# Designing a nanobody against a TIGR04206 family protein

The target is a TIGR04206 family protein from Halobacteria.

Target sequence: MTTPTPPDPSPRSAPAGGTEPSESGPTARRVALAVLLCGVVPWSVQLPPGSLPFFRFAWGGVSLAPVLFVRPLPTYLGLSGSPLLWRWMLASACWLVALGSAALGRVGREDARVTAGLLSLAGAVNASVALSFRPSRLAVPVGSLVLWGVAAWRYRAWRYRTAR

Starting nanobody, numbered sequentially along the chain: QVQLVESGGGLVQAGGSLRLSCAASGRISDDYIFGWFRQAPGKERESVAAIAWYSGTAHYADSVKGRFTISRDNSKNTVYLQMNSLKPEDTAVYYCAATDDPFAPGYYYYDYWGQGTQVTVSS

Backbone model:
Amino acid sequence: MTTPTPPDPSPRSAPAGGTEPSESGPTARRVALAVLLCGVVPWSVQLPPGSLPFFRFAWGGVSLAPVLFVRPLPTYLGLSGSPLLWRWMLASACWLVALGSAALGRVGREDARVTAGLLSLAGAVNASVALSFRPSRLAVPVGSLVLWGVAAWRYRAWRYRTAR
Amino acid sequence: QVQLVESGGGLVQAGGSLRLSCAASGRISDDYIFGWFRQAPGKERESVAAIAWYSGTAHYADSVKGRFTISRDNSKNTVYLQMNSLKPEDTAVYYCAATDDPFAPGYYYYDYWGQGTQVTVSS
């Protein structure tokens, strides 16, 4: 009496979430570059009336008036000690950790949700800092749009691969 | 919105002292930076000193370090400039200024200004 072959190859379940898909070197490099560029663009542009713009970056501030002057983020601890400074530092720390996560993609250790989540949080915190100046001047959190755009791109790319 | 009123200016002999006061009315948050500026006749307005409202951290121009002291009294919403060892070159109109932007403390980035008080130092 022959044993019948089981006729039921169930469709394989999609791989569990958190399984790192095999990403090629160029894809991982593209992600790390995109995250790096979030730290190079201005995060905020302030437009005081009758004066030149002030630019705030992940790493510091750039004043155009009366001359070009660059002030790194750590020097602000000695200058003001403002509660807004802590939010700026939090956003920059989130971006740095997201960059580290993206860089780990070269060895297959990036978690795309961590990268996207931290970029989203950095964007939100950065926007909250820029909006704190509403009554006195216009501050535009342009960097938040870039951070959110890269976050959305990274999350959707991850979701597309894992949904297959 | 903040309104600023300076007081305490006047005429003083070289080597003397004056204390300027800047009374702030309106809402002051922890992010405010207050500054003292001065403008001598025929010269551009220059920064003298600045103080962070939250921490009390102060900064001074090189020309006044060791002679001038900026301070604040949170209970009176007032910023002070104690000017000691005054020289004739300190003669100027002194302005109090404020901003709620702690990241751009230069003269081009202060939003609220007082009317100014004259300080004259005779030789």
């Amino acid at each position: 009496m022959t044993t019948p072959t089981p006729p039921d190859p169930s469709p394989r379940s999609a791989p569990a979430g958190g399984t790192e898909p095999s990403e090629s070197g160029p894809t991982a490099r593209r992600v790390a570059l995109a995250v790096l560029l979030c730290g190079v663009v201005p995060w905020s542009v302030q437009l005081p009336p009758g004066s030149l713009p002030f630019f705030r970056f992940a790493w510091g501030g750039v004043s155009l008036a009366p001359v070009l002057f660059v002030r790194p983020l750590p020097t602000y601890l000695g200058l003001s000690g403002s509660p807004l400074l802590w939010r700026w530092m939090l956003a920059s720390a989130c971006w740095l950790v997201a960059l580290g996560s993206a860089a780990l993609g070269r060895v297959g250790r990036e978690d795309a949700r961590v990268t996207a989540g931290l970029l989203s949080l950095a964007g939100a915190v950065n926007a909250s800092v820029a909006l704190s100046f509403r009554p006195s001047r216009l501050a535009v959190p342009v960097g938040s749009l870039v951070l959110w755009g890269v976050a959305a791109w990274r999350y959707r790319a991850w979701r597309y691969r894992t949904a297959r | 919105q903040v309104q600023l009123v300076e007081s305490g200016g006047g005429l003083v002999q070289a080597g003397g002292s004056l204390r300027l006061s800047c009374a702030a009315s309106g809402r002051i948050s922890d992010d405010y930076i207050f500054g003292w500026f001065r403008q001598a006749p025929g010269k551009e307005r220059e920064s003298v000193a600045a103080i962070a409202w939250y921490s009390g951290t102060a900064h001074y121009a090189d020309s006044v370090k060791g002679r001038f002291t900026i301070s604040r009294d949170n209970s009176k919403n007032t910023v002070y400039l104690q000017m000691n060892s005054l020289k004739p070159e300190d003669t100027a109109v002194y302005y109090c200024a404020a901003t709620d932007d702690p990241f751009a403390p230069g003269y081009y980035y202060y939003d609220y200004w007082g009317q100014g008080t004259q300080v004259t130092v005779s030789s």

All structures and binding effects here are computed, and none has been tested by experiment.

## The CDR2 and CDR3 loops

What does Tyr54Ile + Asp101Leu + Phe103Lys do to the starting nanobody, our baseline? Predicted affinity is lower. In the baseline, Tyr54 rests on target Pro83, Asp101 forms a salt bridge with target Arg137, and Phe103 sits among target Phe54, Tyr76, Leu84, Trp88 and Phe133. Lysine probably suits that greasy pocket poorly, but the variant cannot be placed reliably, and no single substitution can be blamed.

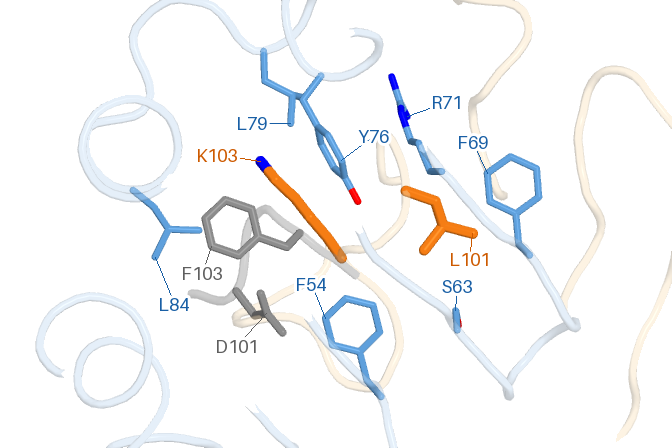
Phe103Lys and Asp101Leu near target Phe54, Tyr76 and Leu84, with old side chains gray, new ones orange and target residues blue. The close-ups each come from a single predicted structure, whose polar contacts are dashed; the text follows the consensus of the predictions, so the two can differ.

How does Ala52Arg + Phe103Tyr + Tyr112Trp fare? It brings a large predicted loss. Baseline Ala52 lies against target Ser80, while Tyr112 only grazes target Ser136. Arginine may crowd the first site, and tyrosine may bury a hydroxyl in the pocket, though without a dependable structure both are guesses.

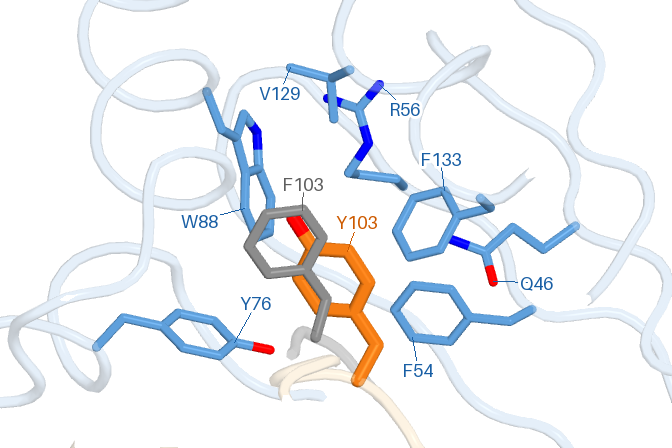
Phe103Tyr among target Phe54, Tyr76, Trp88 and Phe133.

What about Ala104Val alone? Predicted affinity is about the same, so alanine stays. Both side chains lean on target Phe54, and valine's extra methyl groups find no new partner.

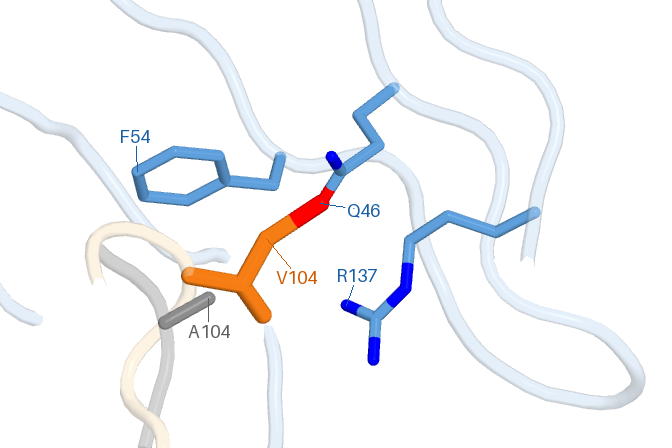
Ala104Val beside target Gln46, Phe54 and Arg137.

Where does Tyr54His + Ser55Arg + Tyr110Gly lead? The variant is less likely to bind, by the model, and its position is uncertain. Baseline Ser55 hydrogen-bonds to the backbone of target Ser80, near the contact between Tyr54 and target Pro83, whereas Tyr110 has no lasting partner. Disturbing CDR2 could be responsible, as could loosening CDR3 with glycine.

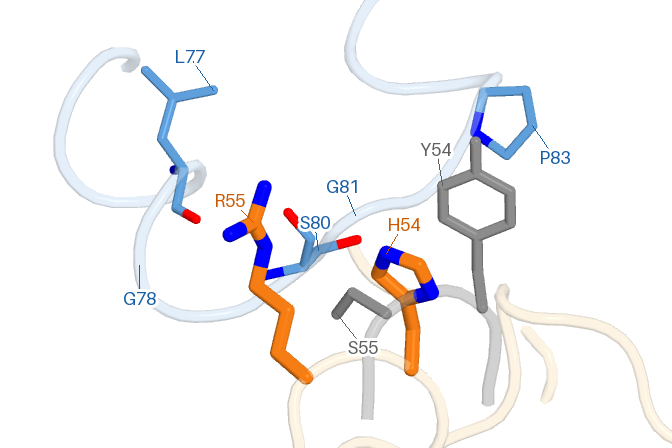
Ser55Arg and Tyr54His near target Ser80, Gly81 and Pro83.

## Around target Pro66 and Arg137

Does Tyr108Leu make a difference? The modelled interface holds roughly level, and the baseline is kept. Leucine gives up the tyrosine's packing against target Ala65 and Pro66, suggesting those contacts are dispensable. Meanwhile binder Ala104 leaves target Phe54, and binder Tyr112 settles against target Ser136.

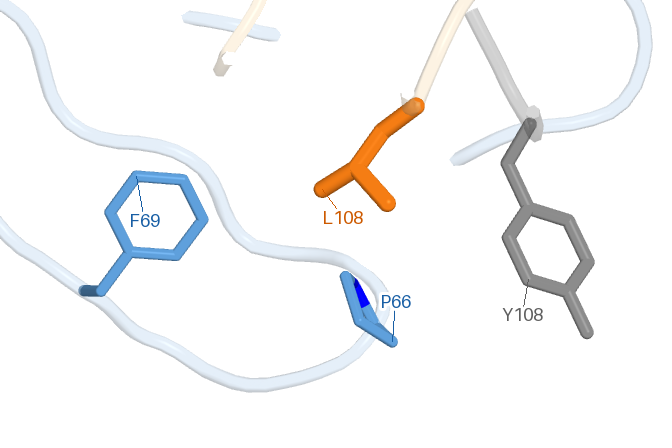
Tyr108Leu near target Pro66 and Phe69, with the old binder overlaid on the new pose.

What follows from Asp111Trp? Predicted affinity is lower. This aspartate, late in CDR3, touches target Ser136 and pairs with the positive charge of target Arg137. No convincing complex emerges with tryptophan, so the cost could come from lost charge or added bulk.

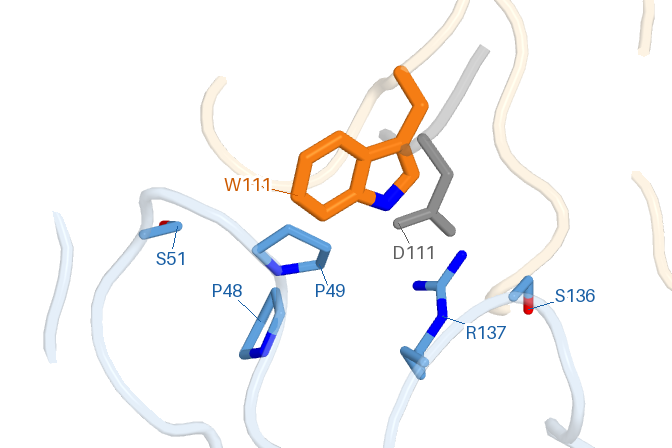
Asp111Trp near target Pro48, Ser136 and Arg137.

What does Asp101Leu do by itself? The predicted loss is large, with no trustworthy binding geometry. Besides its salt bridge, Asp101 hydrogen-bonds to target Gln46 and lies against target Phe133. Leucine could pack there but offers neither polar interaction, which probably explains the loss. The earlier triple containing it suffered less, so effects need not add up.

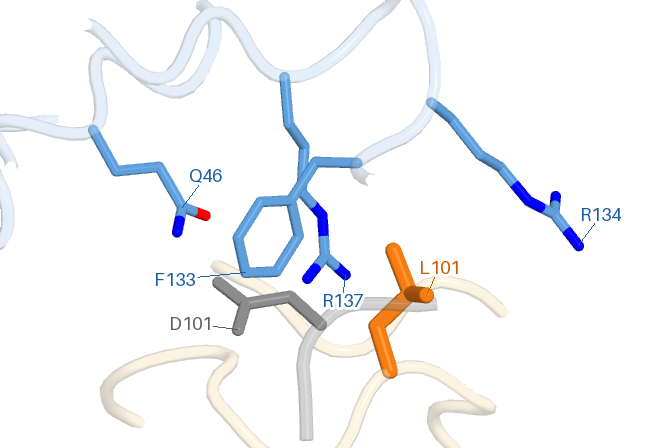
Asp101Leu beside target Gln46, Phe133 and Arg137.

## The middle of CDR3 and its neighbors

How does the model respond to Thr57Ile + Ala104Arg + Pro105Phe? Predicted affinity is higher, and all three substitutions enter the baseline. Arg104 keeps alanine's contact with target Phe54 and reaches target Pro48. Where proline rested against target Arg71, Phe105 hydrogen-bonds to it through its own backbone and lays its ring on target Leu79. Replacing proline frees a backbone NH, which may permit that bond. Ile57, like threonine, only skims the target.

Elsewhere, target Arg137 gains a salt bridge with binder Asp100 and loses hydrogen bonds with binder Thr99 and Tyr109. The credit belongs to the combination.

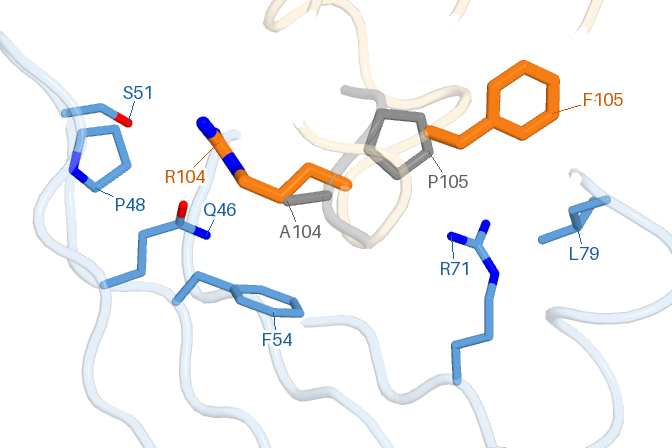
Ala104Arg and Pro105Phe with target Pro48, Phe54, Arg71 and Leu79.

What happens with Asp100Trp? The modelled interface deteriorates. Aspartate's hydrogen bond to target Ser136 and salt bridge to target Arg137 give way to packing against target Leu84, Ser132 and Phe133. In CDR1, Asp30 and Asp31 also lose hold of target Pro83 and Leu84. The new nonpolar contact apparently cannot repay these losses.

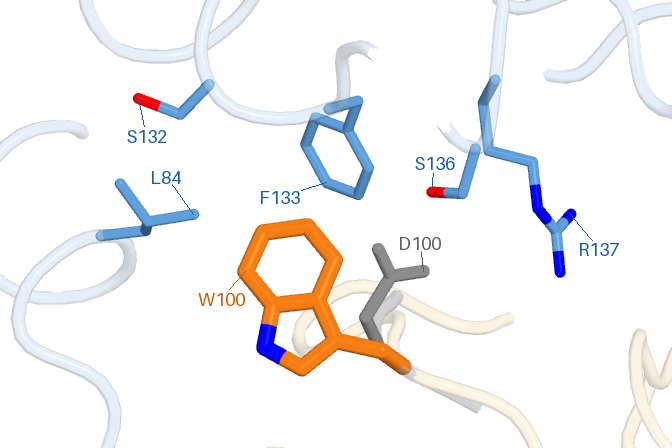
Asp100Trp among target Leu84, Phe133, Ser136 and Arg137.

And next door, with Asp101Glu? Predicted affinity hardly moves, and aspartate is retained. Glutamate preserves the hydrogen bond to target Gln46 and the packing against target Phe133 and Arg137, though not the salt bridge. An acidic hydrogen-bond acceptor may therefore matter more here than that particular ion pair.

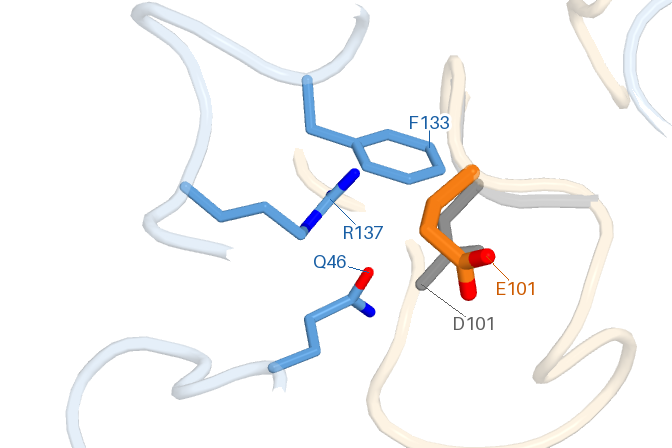
Asp101Glu with target Gln46, Phe133 and Arg137.

What comes of Ser55Tyr + Phe103Trp + Phe105Asp? By the model, this variant is far less likely to bind, and it finds no clear placement. Tyrosine may be too big for Ser55's spot by target Ser80, tryptophan may overfill the pocket around binder Phe103, and aspartate is a poor chemical match for target Leu79. These possibilities cannot be separated.

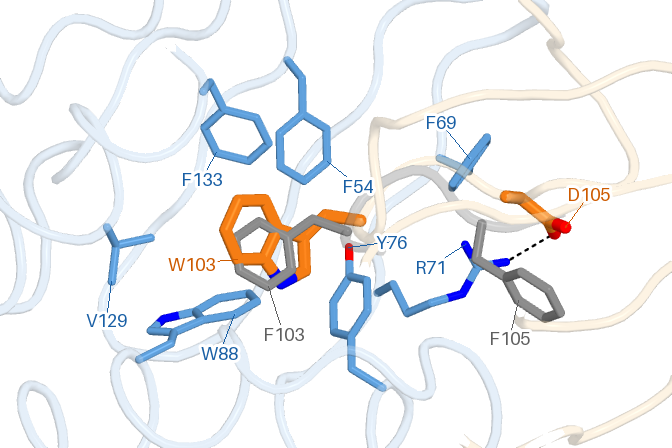
Phe103Trp and Phe105Asp near target Phe54, Arg71, Tyr76 and Trp88.

How does Phe105Trp compare? It gives a predicted gain and is carried forward. Tryptophan keeps the backbone hydrogen bond to target Arg71 and the packing against target Leu79, so its own partners do not explain the difference. The larger ring may shift the fit: binder Ile33 now meets target Ser80 and binder Arg104 hydrogen-bonds to target Ser51, although binder Pro102 leaves target Leu84.

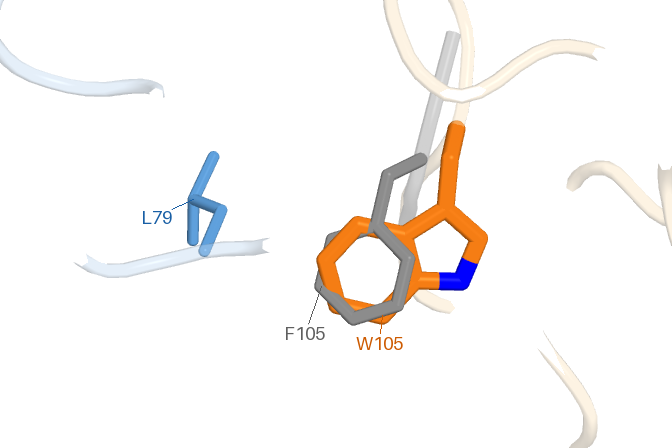
Phe105Trp beside target Leu79.

## The target loops around Ser51 and Ser80

What is the effect of Ala52Asn + Asp101Gln + Arg104Thr? Predicted affinity is much lower, and the complex is too uncertain to read. Asparagine adds bulk by target Ser80, and glutamine removes the charge by target Gln46. Threonine probably cannot match Arg104, which spans target Pro48, Phe54, Ser51 and the Ala65 backbone. Any of these could contribute.

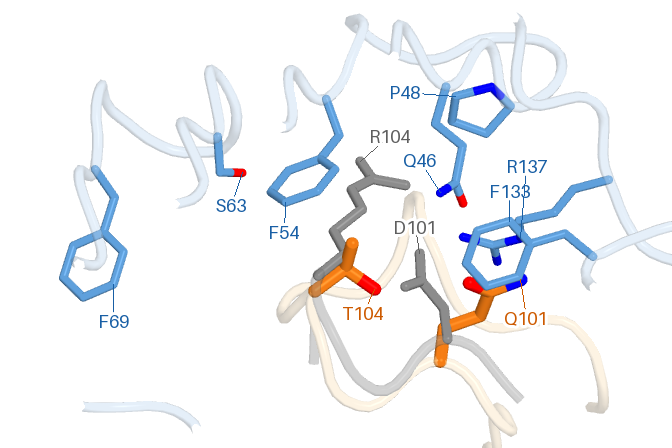
Arg104Thr and Asp101Gln near target Gln46, Pro48, Phe54 and Phe133.

How does Asp31Arg + Tyr54Pro + Arg104Ser turn out? The modelled interface deteriorates sharply. Arg31 trades aspartate's hydrogen bonds with target Ser82 and Leu84 for one to the target Ser132 backbone. Pro54 touches target Gly81 instead of Pro83. Ser104 keeps target Phe54 and bonds to target Arg137, but drops arginine's other partners. Binder Ile33 and Ala52 also leave target Ser80, so the damage may be spread across the loops.

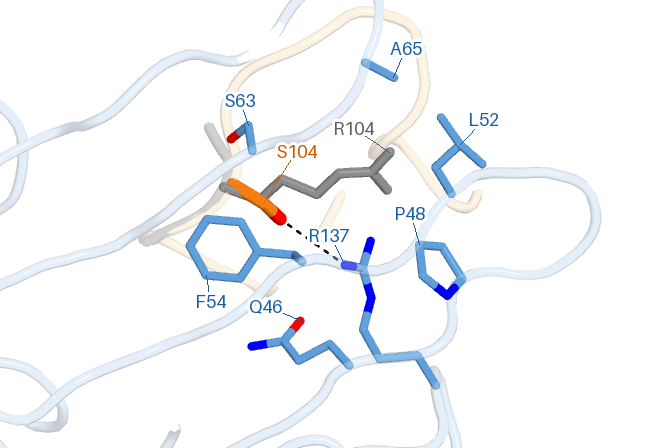
Arg104Ser with target Pro48, Phe54, Ala65 and Arg137.

What does Arg104Ile do in isolation? The result is a predicted loss. Isoleucine still touches target Phe54, but loses the packing with target Pro48 and the hydrogen bonds to target Ser51 and Ala65. Together with the earlier neutral valine, this suggests the site rewards reach and hydrogen-bond donors over nonpolar bulk.

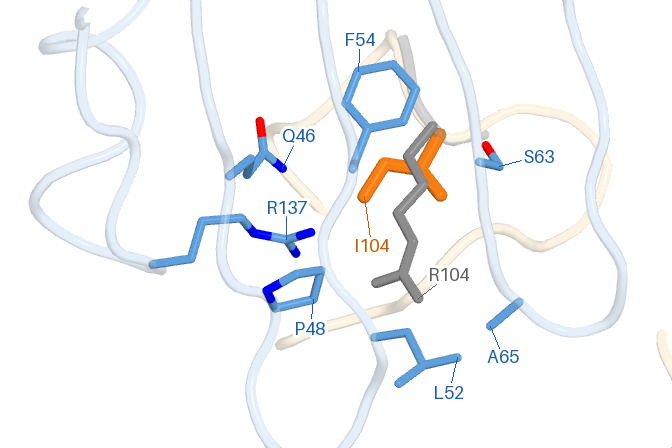
Arg104Ile with target Pro48, Phe54 and Ala65.

Where does Tyr54Ser + Tyr108Met + Tyr112Ile leave the nanobody? It is much less likely to bind, by the model. Ser54 swaps ring packing against target Pro83 for a hydrogen bond to the target Gly81 backbone, while binder Ile33, Ala52 and Ser55 all lose target Ser80. Met108 keeps tyrosine's contact with target Val67, and Ile112 loses only a glancing touch. That points toward CDR2, though Tyr54Ser is never tested alone.

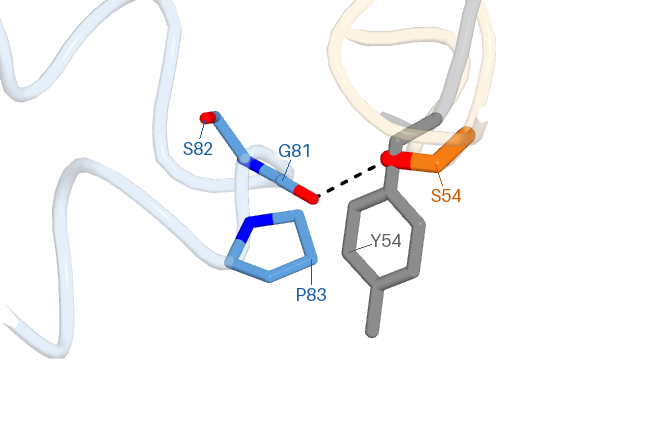
Tyr54Ser beside target Gly81, Ser82 and Pro83.

## The whole interface

The best design carries Thr57Ile + Ala104Arg + Pro105Trp. Its predicted affinity is far higher than the starting nanobody's, and its interface is modelled with moderate confidence.

Final sequence: QVQLVESGGGLVQAGGSLRLSCAASGRISDDYIFGWFRQAPGKERESVAAIAWYSGIAHYADSVKGRFTISRDNSKNTVYLQMNSLKPEDTAVYYCAATDDPFRWGYYYYDYWGQGTQVTVSS

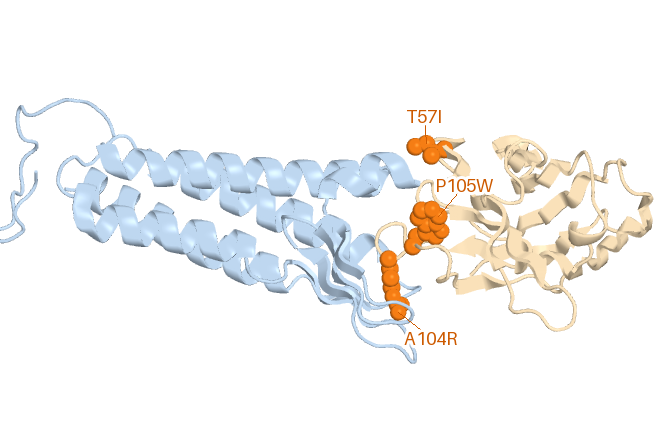
The final complex, with the target pale blue, the binder pale orange and side chains that differ from the start as orange spheres.

The predictions favor a CDR3 that combines aromatic packing with polar contacts. Binder Phe103 fills the target's largely hydrophobic pocket, long Arg104 reaches hydrogen-bond partners beyond target Phe54, and a large aromatic at 105, preferably tryptophan, covers target Leu79. Aspartates at binder positions 100 and 111 pair with target Arg137, while either acidic residue at 101 serves target Gln46. In the other loops, the favored design keeps Asp31, small Ala52 and Ser55, and aromatic Tyr54 along the target stretch from Ser80 to Leu84.

The predictions argue against trading the CDR3 acids or Arg104 for hydrophobic residues. Replacing binder Phe103, Asp31, Ala52, Tyr54 or Ser55 also looks risky, although that evidence comes only from combined substitutions.